# Two helices against a Fur family regulator

The target is a Fur family transcriptional regulator from Enterobacterales.

Target sequence: MSNSPYSLSTRDTALSSADCSGLRDLIESNKIRITPLRERVFNFVSNAKEKGISAYQILELMKKYNPNTKPATVYRSLYYLQQAGIIEKLECCSKFIKKNNLSSDVVTLFLICTNCGTIIQHTDHHIHTYIVNKAKDYDCALQNKGIEVKVICPECRGRV

Starting binder: GKKEEKIIDILEDIKALRFMYEDMRQEHKRGDLSDKIFKKFERLYNEEMKELEEELEKALKKQ

Predicted starting complex, target first:
């Protein structure tokens, strides 16, 4: 049983079944276009789970299958997926992570462990509303889709 | 047109490459990226940037 990103012999399910629910809806409604290259890049991001993955790490993985893969090609794919709301770039560490909730207009709270790099995602409607209202108090409009907060995760806090 | 689409595509590649370089530079400045990996990427960056700039020049000139 091989579920590696490179073993897409069941290409009818080219997007991992574990990661596909909201994404297939977006594709079926024609809101996004997923090329084979974009799909491969997404799979690398999805397979990184809660650790995330950098553009450079994806470049190195891609080169194992196509040595001529260019950095710009990788980053353009990541940028497309980010603009589509499917992945998010974390500015504090320059890693990309698959968003757990693809259909939310509510800001995502990213809790990032400074010790091990584990990332917890949470959609918080109350925090979102508060920040939107504060921005309005200053005649501003919220532009962020994600908020990054540095934490120490439960495992790194030493709690058993 | 076709020529304009190619120029736009090259410019998008240049933009993406510059964003990736800035990401790597920031990681390196923070101490999150080794000198070895950063120098390896700088070579890749310089190589691709040179290629893209040459492609752009060819796409822009009349000859």
């Amino acid at each position: 049983m091989s579920n590696s990103p490179y073993s897409l012999s069941t290409r009818d399910t080219a997007l991992s079944s574990a990661d596909c629910s909201g994404l297939r809806d977006l594709i079926e409604s024609n809101k996004i276009r997923i090329t084979p290259l974009r799909e491969r890049v997404f799979n690398f991001v999805s397979n990184a789970k809660e650790k995330g993955i950098s553009a450079y790490q994806i470049l190195e993985l891609m080169k194992k299958y196509n040595p001529n893969t260019k950095p710009a090609t990788v980053y353009r794919s990541l940028y497309y997926l980010q603009q589509a709301g499917i992945i998010e770039k974390l500015e504090c560490c320059s890693k990309f992570i698959k968003k757990n909730n693809l259909s939310s207009d509510v800001v995502t709270l990213f809790l990032i462990c400074t010790n091990c790099g584990t990332i917890i995602q949470h959609t918080d409607h109350h925090i979102h509303t508060y920040i939107v209202n504060k921005a309005k108090d200053y005649d501003c409009a919220l532009q962020n889709k994600g908020i990054e907060v540095k934490v120490i995760c439960p495992e790194c806090r030493g709690r058993v | 047109g076709k020529k304009e689409e190619k120029i736009i595509d090259i410019l998008e590649d240049i933009k993406a490459l510059r964003f990736m370089y800035e990401d790597m530079r920031q990681e390196h400045k923070r101490g999150d990226l080794s000198d070895k990996i950063f120098k390896k990427f700088e070579r890749l960056y310089n190589e691709e940037m040179k290629e893209l700039e040459e492609e752009l020049e060819k796409a822009l000139k009349k000859q």

Every structure and every outcome in this talk came out of a computer model, which scored how well each design should bind; nothing was measured at the bench.

## Tyr56 and the second helix

The first round made one change, I37L. Ile37 sat on the binder's second helix, where its greasy side chain rested against the target's Tyr56. Leucine has the same atoms, branched one carbon further out.

Computed binding went down by a large margin, and the best design so far, here still the starting one, stayed in place. Yet Leu37 was modelled against the same Tyr56. The contacts do not explain so large a predicted loss, and the honest course is to leave it unexplained.

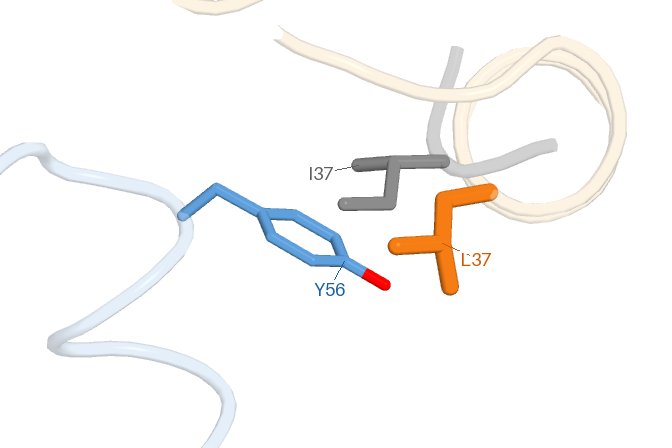
I37L beside the target's Tyr56, with the old side chain in gray, the new one in orange and the target in blue. Throughout, dashed lines are the polar contacts of just the one model drawn; the text follows the consensus of the predictions, so the two can differ.

## The first helix, from Lys89 to Pro71

Round two moved to the first helix with two changes together, E12R and D23W. Glu12 lay against the target's Arg76. Asp23 did more: it hydrogen-bonded to Tyr75, touched Tyr75 and Ser94, and formed a salt bridge, a pairing of opposite charges, with Lys89.

The pair scored far below the best design so far, which was kept. The model found no placement of this variant that it could trust, so there were no new contacts to read. A likely reason is charge: both changes removed an acid that had faced a basic residue of the target. The round cannot say which change mattered more.

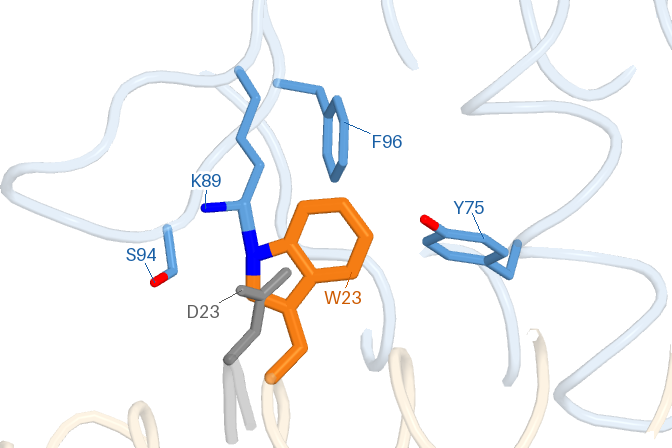
D23W, with the target's Tyr75, Lys89, Ser94 and Phe96 drawn.

Round three paired L17F, on the first helix, with E51D, on the second. Leu17 was nestled against the target's Pro71, and Glu51 held a salt bridge with the target's Lys70. Phenylalanine is bulkier than leucine; aspartate keeps glutamate's charge on a side chain one carbon shorter.

By the score this double variant was greatly inferior, and neither change was carried forward. Again the model gave no dependable pose. Extra bulk at 17 or shorter reach at 51 could each have contributed, but nothing here separates them.

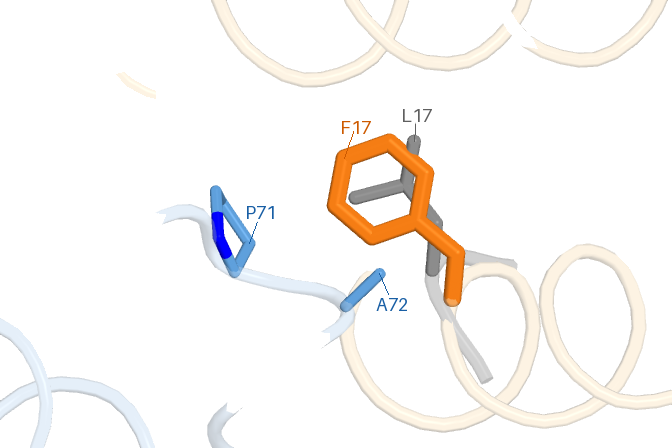
L17F, with the target's Pro71 and Ala72 drawn.

Round four stayed on the first helix with D13E and L17I. Asp13 touched the target's Ala72 and made a salt bridge with Arg76, while Leu17 still rested on Pro71. Both changes were conservative on paper: one kept the acid and lengthened it, the other kept the grease and altered its shape.

The modelled interface deteriorated badly, and the best design so far was unchanged. With no trustworthy pose, the contacts offer no explanation. Since charge and greasiness were both preserved, one may infer that size and shape count along this stretch, without knowing at which of the two positions.

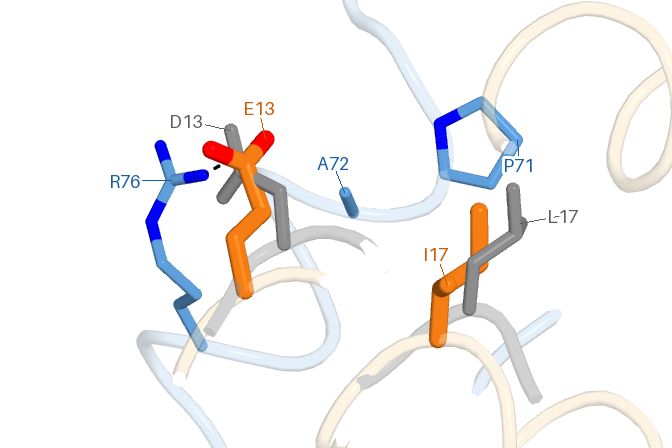
D13E and L17I, with the target's Pro71, Ala72 and Arg76 drawn.

## Arg76 and Ser94

In round five, position 12 was changed alone, as E12L. Glu12 was the acid lying against the target's Arg76, and leucine gave up its charge for a purely greasy side chain.

The score hardly moved, so the best design so far kept its glutamate. Leu12 still rested against Arg76. Arginine carries a charge at its tip but has a greasy stem, and contact with that stem may have made up for the missing acid.

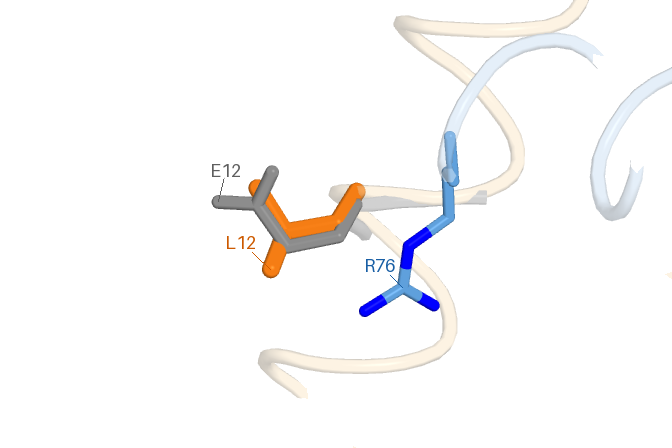
E12L beside the target's Arg76.

Round six made the change E27D, further along the same helix. Glu27 touched the target's Ser94. Aspartate preserved the negative charge but shortened the side chain by one carbon.

Computed binding was again about level, and Glu27 stayed. In the model Asp27 formed a hydrogen bond with Ser94 where glutamate had only rested against it. Both side chains are acidic and polar, well matched to a serine, which may be why the swap made so little difference.

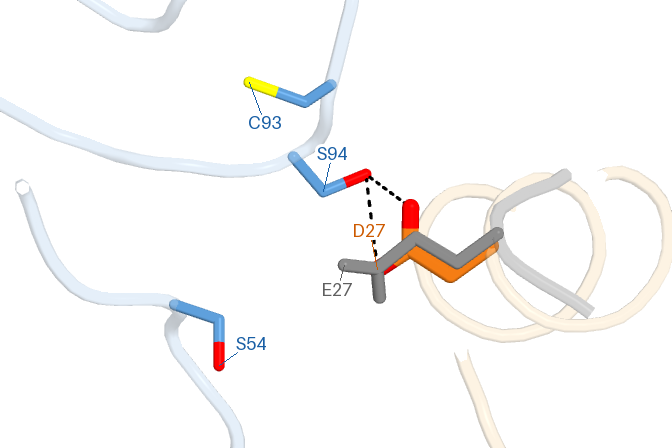
E27D, with the target's Ser54, Cys93 and Ser94 drawn.

Round seven came back to position 12 with E12W. The glutamate there still lay against Arg76, and tryptophan put the largest side chain of all in its place.

This too came out roughly even with the best design so far, which was not replaced. Trp12 kept the contact with Arg76 and reached the target's Tyr79 as well. The wider contact brought no clear predicted gain; perhaps it only balanced the loss of the acid's charge.

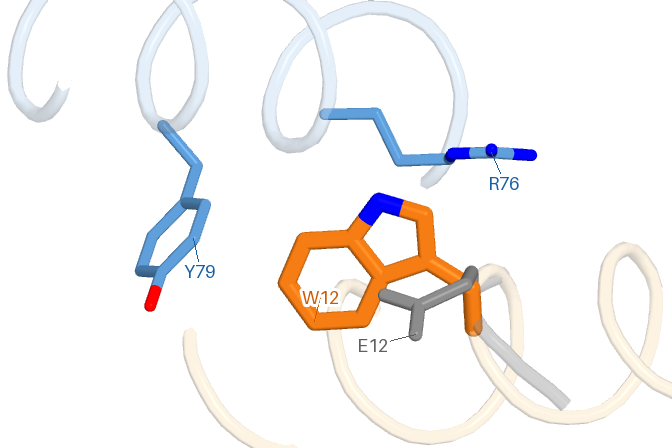
E12W, with the target's Arg76 and Tyr79 drawn.

## Tyr56, Tyr75 and Lys89

Round eight returned to the second helix with I37K. The best design so far still had Ile37 against the target's Tyr56, and lysine brought a long side chain ending in a positive charge.

The modelled interface improved, and I37K was carried forward into a new best design so far. Lys37 touched Tyr56 just as isoleucine had. A plausible reading is that lysine's long greasy stem kept that contact while its charged end stayed in water. The contact list, identical for isoleucine, leucine and lysine here, cannot confirm it.

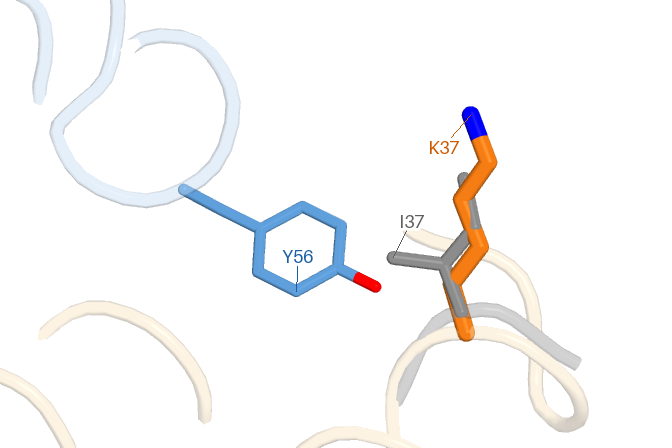
I37K beside the target's Tyr56.

Round nine, built on the lysine design, combined F19I with E48K. Phe19, on the first helix, lay against the target's Tyr75. Glu48, on the second, touched Lys70 and Ala72, and its side chain hydrogen-bonded to the backbone of Ala72.

A large predicted loss followed, and both changes were dropped. Ile19 still met Tyr75, but Lys48 held on to nothing in the target. Elsewhere, Asp9 lost its salt bridge with Arg76, Ala16 traded Arg76 for Ala72, and Asp23 no longer rested on Tyr75. Putting a positive charge near the target's Lys70 probably hurt, though the share owed to F19I is unknown.

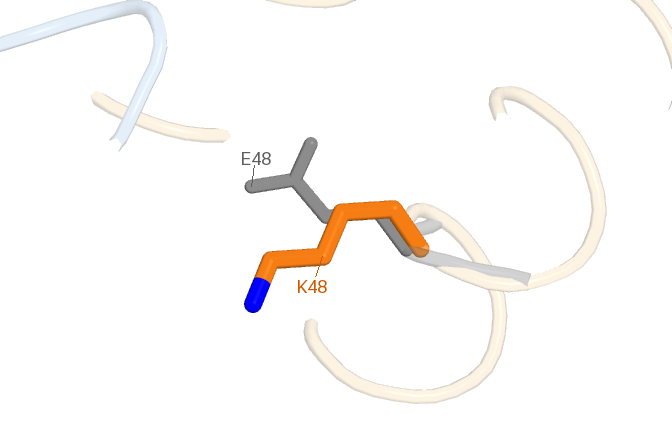
E48K, with the old binder laid onto the new pose; no target residue is close enough to be drawn.

Round ten tested D23Y by itself. Asp23 was still bonded to Tyr75, paired with Lys89 and in touch with Ser94. Tyrosine is large and aromatic and has no negative charge to offer.

The variant scored far below the best design so far, which kept its aspartate. Tyr23 was not short of contacts: it hydrogen-bonded to the backbone of Ala55 and Ser94 and touched Ala55, Lys89, Ser94 and Phe96. But the salt bridge with Lys89 was gone, as were those from Asp9 and Glu12 to Arg76 and the contact of Asp13 with Ala72. The likely lesson is that new contacts did not pay for the lost charge pairing.

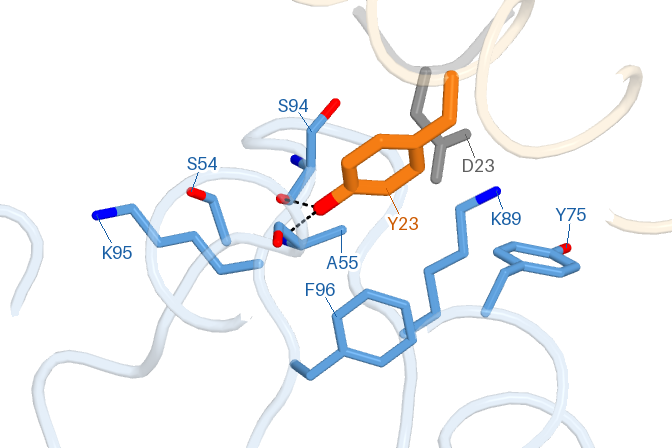
D23Y, with the target's Ser54, Ala55, Tyr75, Lys89, Ser94, Lys95 and Phe96 drawn.

## The greasy patch and the charges beside it

Round eleven made the change F41N on the second helix. Phe41 lay across the target's Tyr56 and Pro71. Asparagine is smaller and polar.

Computed binding fell steeply, and Phe41 was retained. Asn41 still touched Tyr56 but had lost Pro71. A small polar side chain is probably a poor stand-in for an aromatic ring between a tyrosine and a proline.

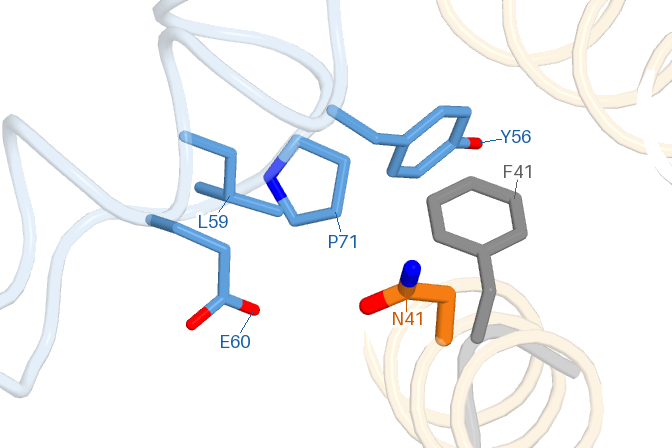
F41N, with the target's Tyr56, Leu59, Glu60 and Pro71 drawn.

Round twelve joined E12R to E51D. In the best design so far, Glu12 was modelled in a salt bridge with the target's Arg76, and Glu51 in one with Lys70.

By the score the pair was inferior, plainly though not drastically, and neither change was kept. Arg12 sat against Arg76 with like charge facing like, and Asp51 made only marginal contact with Lys70. Repulsion at 12 and lost reach at 51 are both reasonable suspects, and the round does not choose between them.

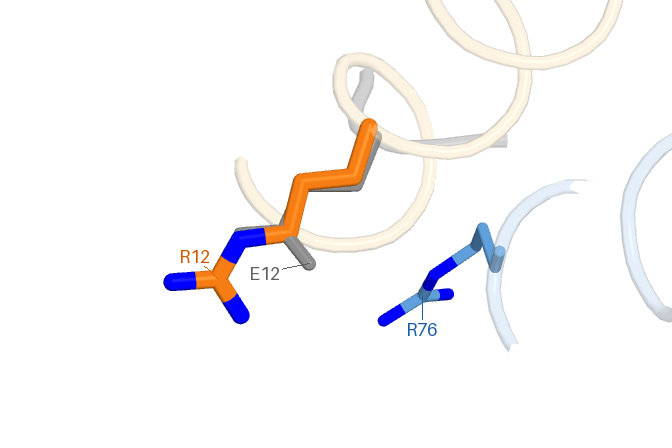
E12R beside the target's Arg76.

Round thirteen was M20L, on the first helix. Met20 was in the thick of things, touching the target's Ala55, Tyr56, Leu59, Pro71 and Tyr75. Leucine is also greasy, but shorter.

The predicted loss was large, and methionine stayed. Leu20 kept only Pro71 and Tyr75. Around it, Leu33 gained Tyr56 and Lys40 gained a salt bridge with the target's Glu60, while Glu12 lost its salt bridge with Arg76, Leu17 its contact with Pro71 and Asp23 its contact with Tyr75. The shorter side chain probably could not fill the space that methionine had.

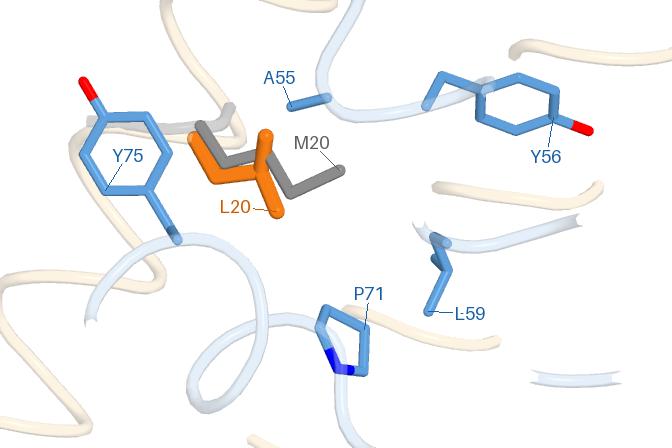
M20L, with the target's Ala55, Tyr56, Leu59, Pro71 and Tyr75 drawn.

Round fourteen put the opposite charge at position 23, as D23R. The aspartate was still hydrogen-bonded to Tyr75, in contact with Ser94 and paired with Lys89.

The modelled interface deteriorated severely, and Asp23 remained. No pose was reliable enough to list contacts for Arg23. An arginine so near the target's Lys89 would be expected to repel it, which fits the result.

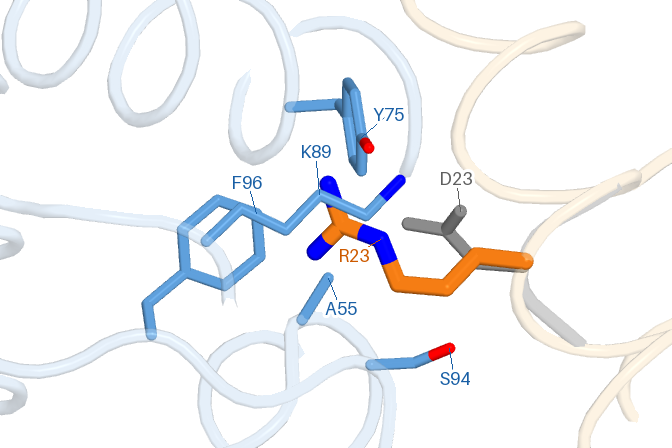
D23R, laid onto the earlier design's pose, with the target's Ala55, Tyr75, Lys89, Ser94 and Phe96 drawn.

## Leu59, Lys63 and Pro71

Round fifteen turned to the second helix with L44M. Leu44 sat at the margin, making only faint contact with the target's Leu59, Lys63 and Pro71. Methionine is longer and more flexible.

The result was a near tie, and the best design so far was left alone. Met44 rested more firmly on Leu59 and Lys63, while the salt bridge between Glu12 and Arg76 disappeared from the model. The firmer contact may have been offset by that loss.

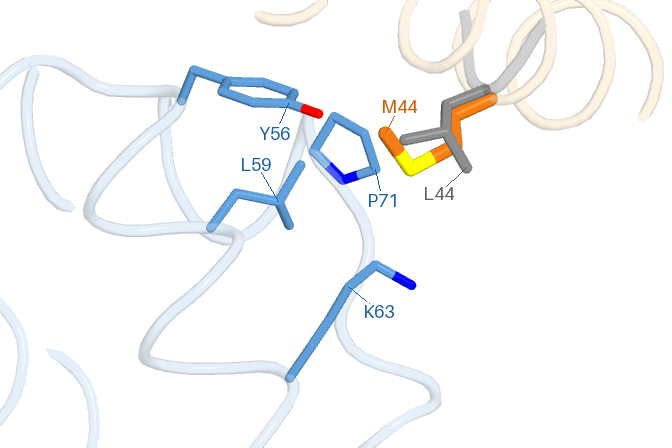
L44M, with the target's Tyr56, Leu59, Lys63 and Pro71 drawn.

Round sixteen tried L44I at the same spot, starting from the same leucine with its faint contacts. Isoleucine matches leucine in size but branches closer to the backbone.

This time computed binding went down, a plain loss, and Leu44 stayed. Ile44 met Pro71 but not Leu59 or Lys63, and Glu12 again lost its salt bridge with Arg76. As methionine lost that bridge too and came out level, the narrower contact at 44 is the likelier cause.

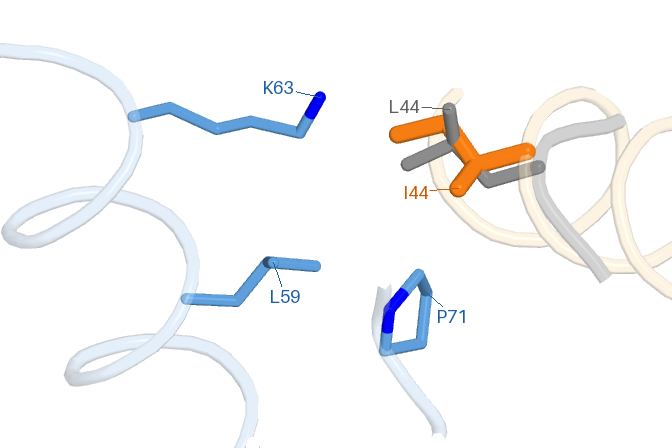
L44I, with the target's Leu59, Lys63 and Pro71 drawn.

## Arg76, Tyr56 and Tyr75

Round seventeen combined D9N and F41Y. Asp9 was tied to the target's Arg76 twice, by a hydrogen bond from its backbone and by a salt bridge. Phe41 covered Tyr56 and Pro71.

The double variant scored far below the best design so far, and both changes were discarded. Asn9, which has no charge, hardly met Arg76. Tyr41 touched Tyr56 and Glu60 and hydrogen-bonded to Glu60, but had left Pro71. The lost charge at 9 may well matter, but so may the shift at 41.

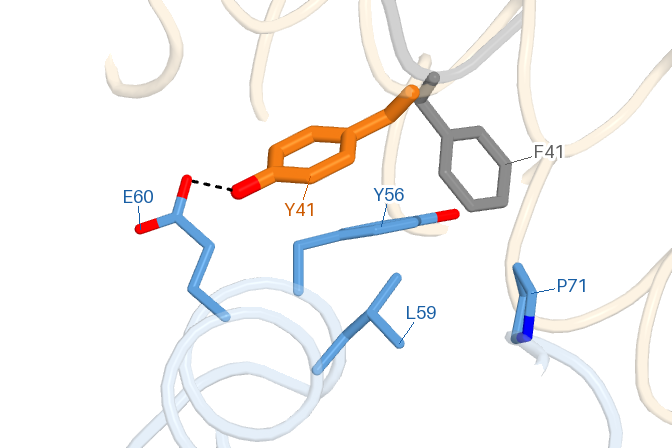
F41Y, with the target's Tyr56, Leu59, Glu60 and Pro71 drawn.

Round eighteen changed two neighbours on the first helix, F19A and M20F. Phe19 touched the target's Tyr75; Met20 touched Ala55, Tyr56, Leu59, Pro71 and Tyr75. In effect, the aromatic ring moved one position along.

The pair was superior by the score, and both changes were carried forward. Ala19, small as it is, still touched Tyr75, and Phe20 held all five of methionine's contacts, though Glu12 lost its salt bridge with Arg76. An aromatic ring probably suits this greasy, tyrosine-lined patch, but the credit belongs to the pair.

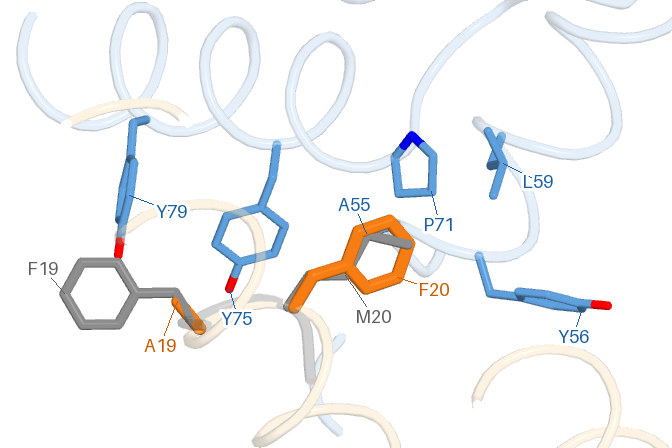
M20F and F19A, with the target's Ala55, Tyr56, Leu59, Pro71, Tyr75 and Tyr79 drawn.

That variant was the overall best, ahead of the starting design by the score. It differs from the start by F19A, M20F and I37K.

Final binder: GKKEEKIIDILEDIKALRAFYEDMRQEHKRGDLSDKKFKKFERLYNEEMKELEEELEKALKKQ

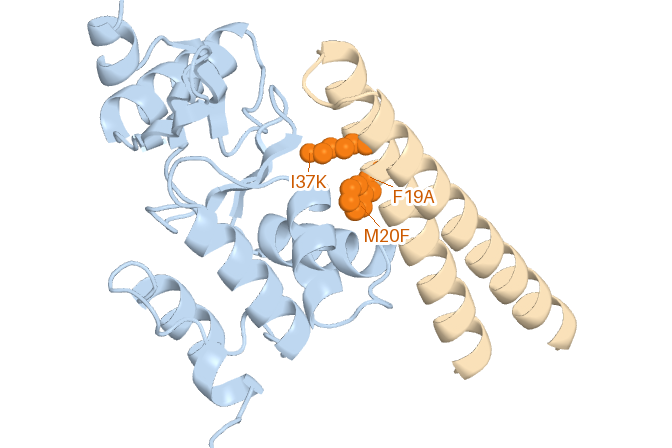
The whole final complex, target pale blue and binder pale orange, with the side chains that differ from the start shown as orange spheres.

## What this target wants from a binder

The predictions favor a greasy centre flanked by acids. At the centre, position 20 needs a side chain large enough to span Ala55, Tyr56, Leu59, Pro71 and Tyr75. Methionine and phenylalanine both did so, while leucine fell short. Phenylalanine at 41 belongs to the same patch: asparagine was much worse there, and tyrosine failed in company with D9N. Leucine is the safe choice at 17, although its two replacements were only tried alongside other changes.

The clearest charge rule is at position 23. Keep aspartate, facing Lys89 and Tyr75; tyrosine and arginine each failed alone, and tryptophan failed in a pair. Acids at 9 and 13 facing Arg76, and at 48 and 51 near Lys70, also look worth keeping, with more doubt because each was tested only in combination. Avoid placing positive charge beside these basic residues.

Other positions are more forgiving. Position 12 accepted glutamate, leucine or tryptophan at about the same score, while arginine appeared only in losing pairs. Position 27 took either acid. At 44, leucine and methionine were level and isoleucine was worse. Lysine was best at 37, for reasons the contacts do not settle, and alanine at 19 is supported only together with phenylalanine at 20.

The broader lesson is that counting contacts is not enough. Tyr23 made plenty and was still predicted to bind much worse, because what a side chain gives up matters as much as what it gains.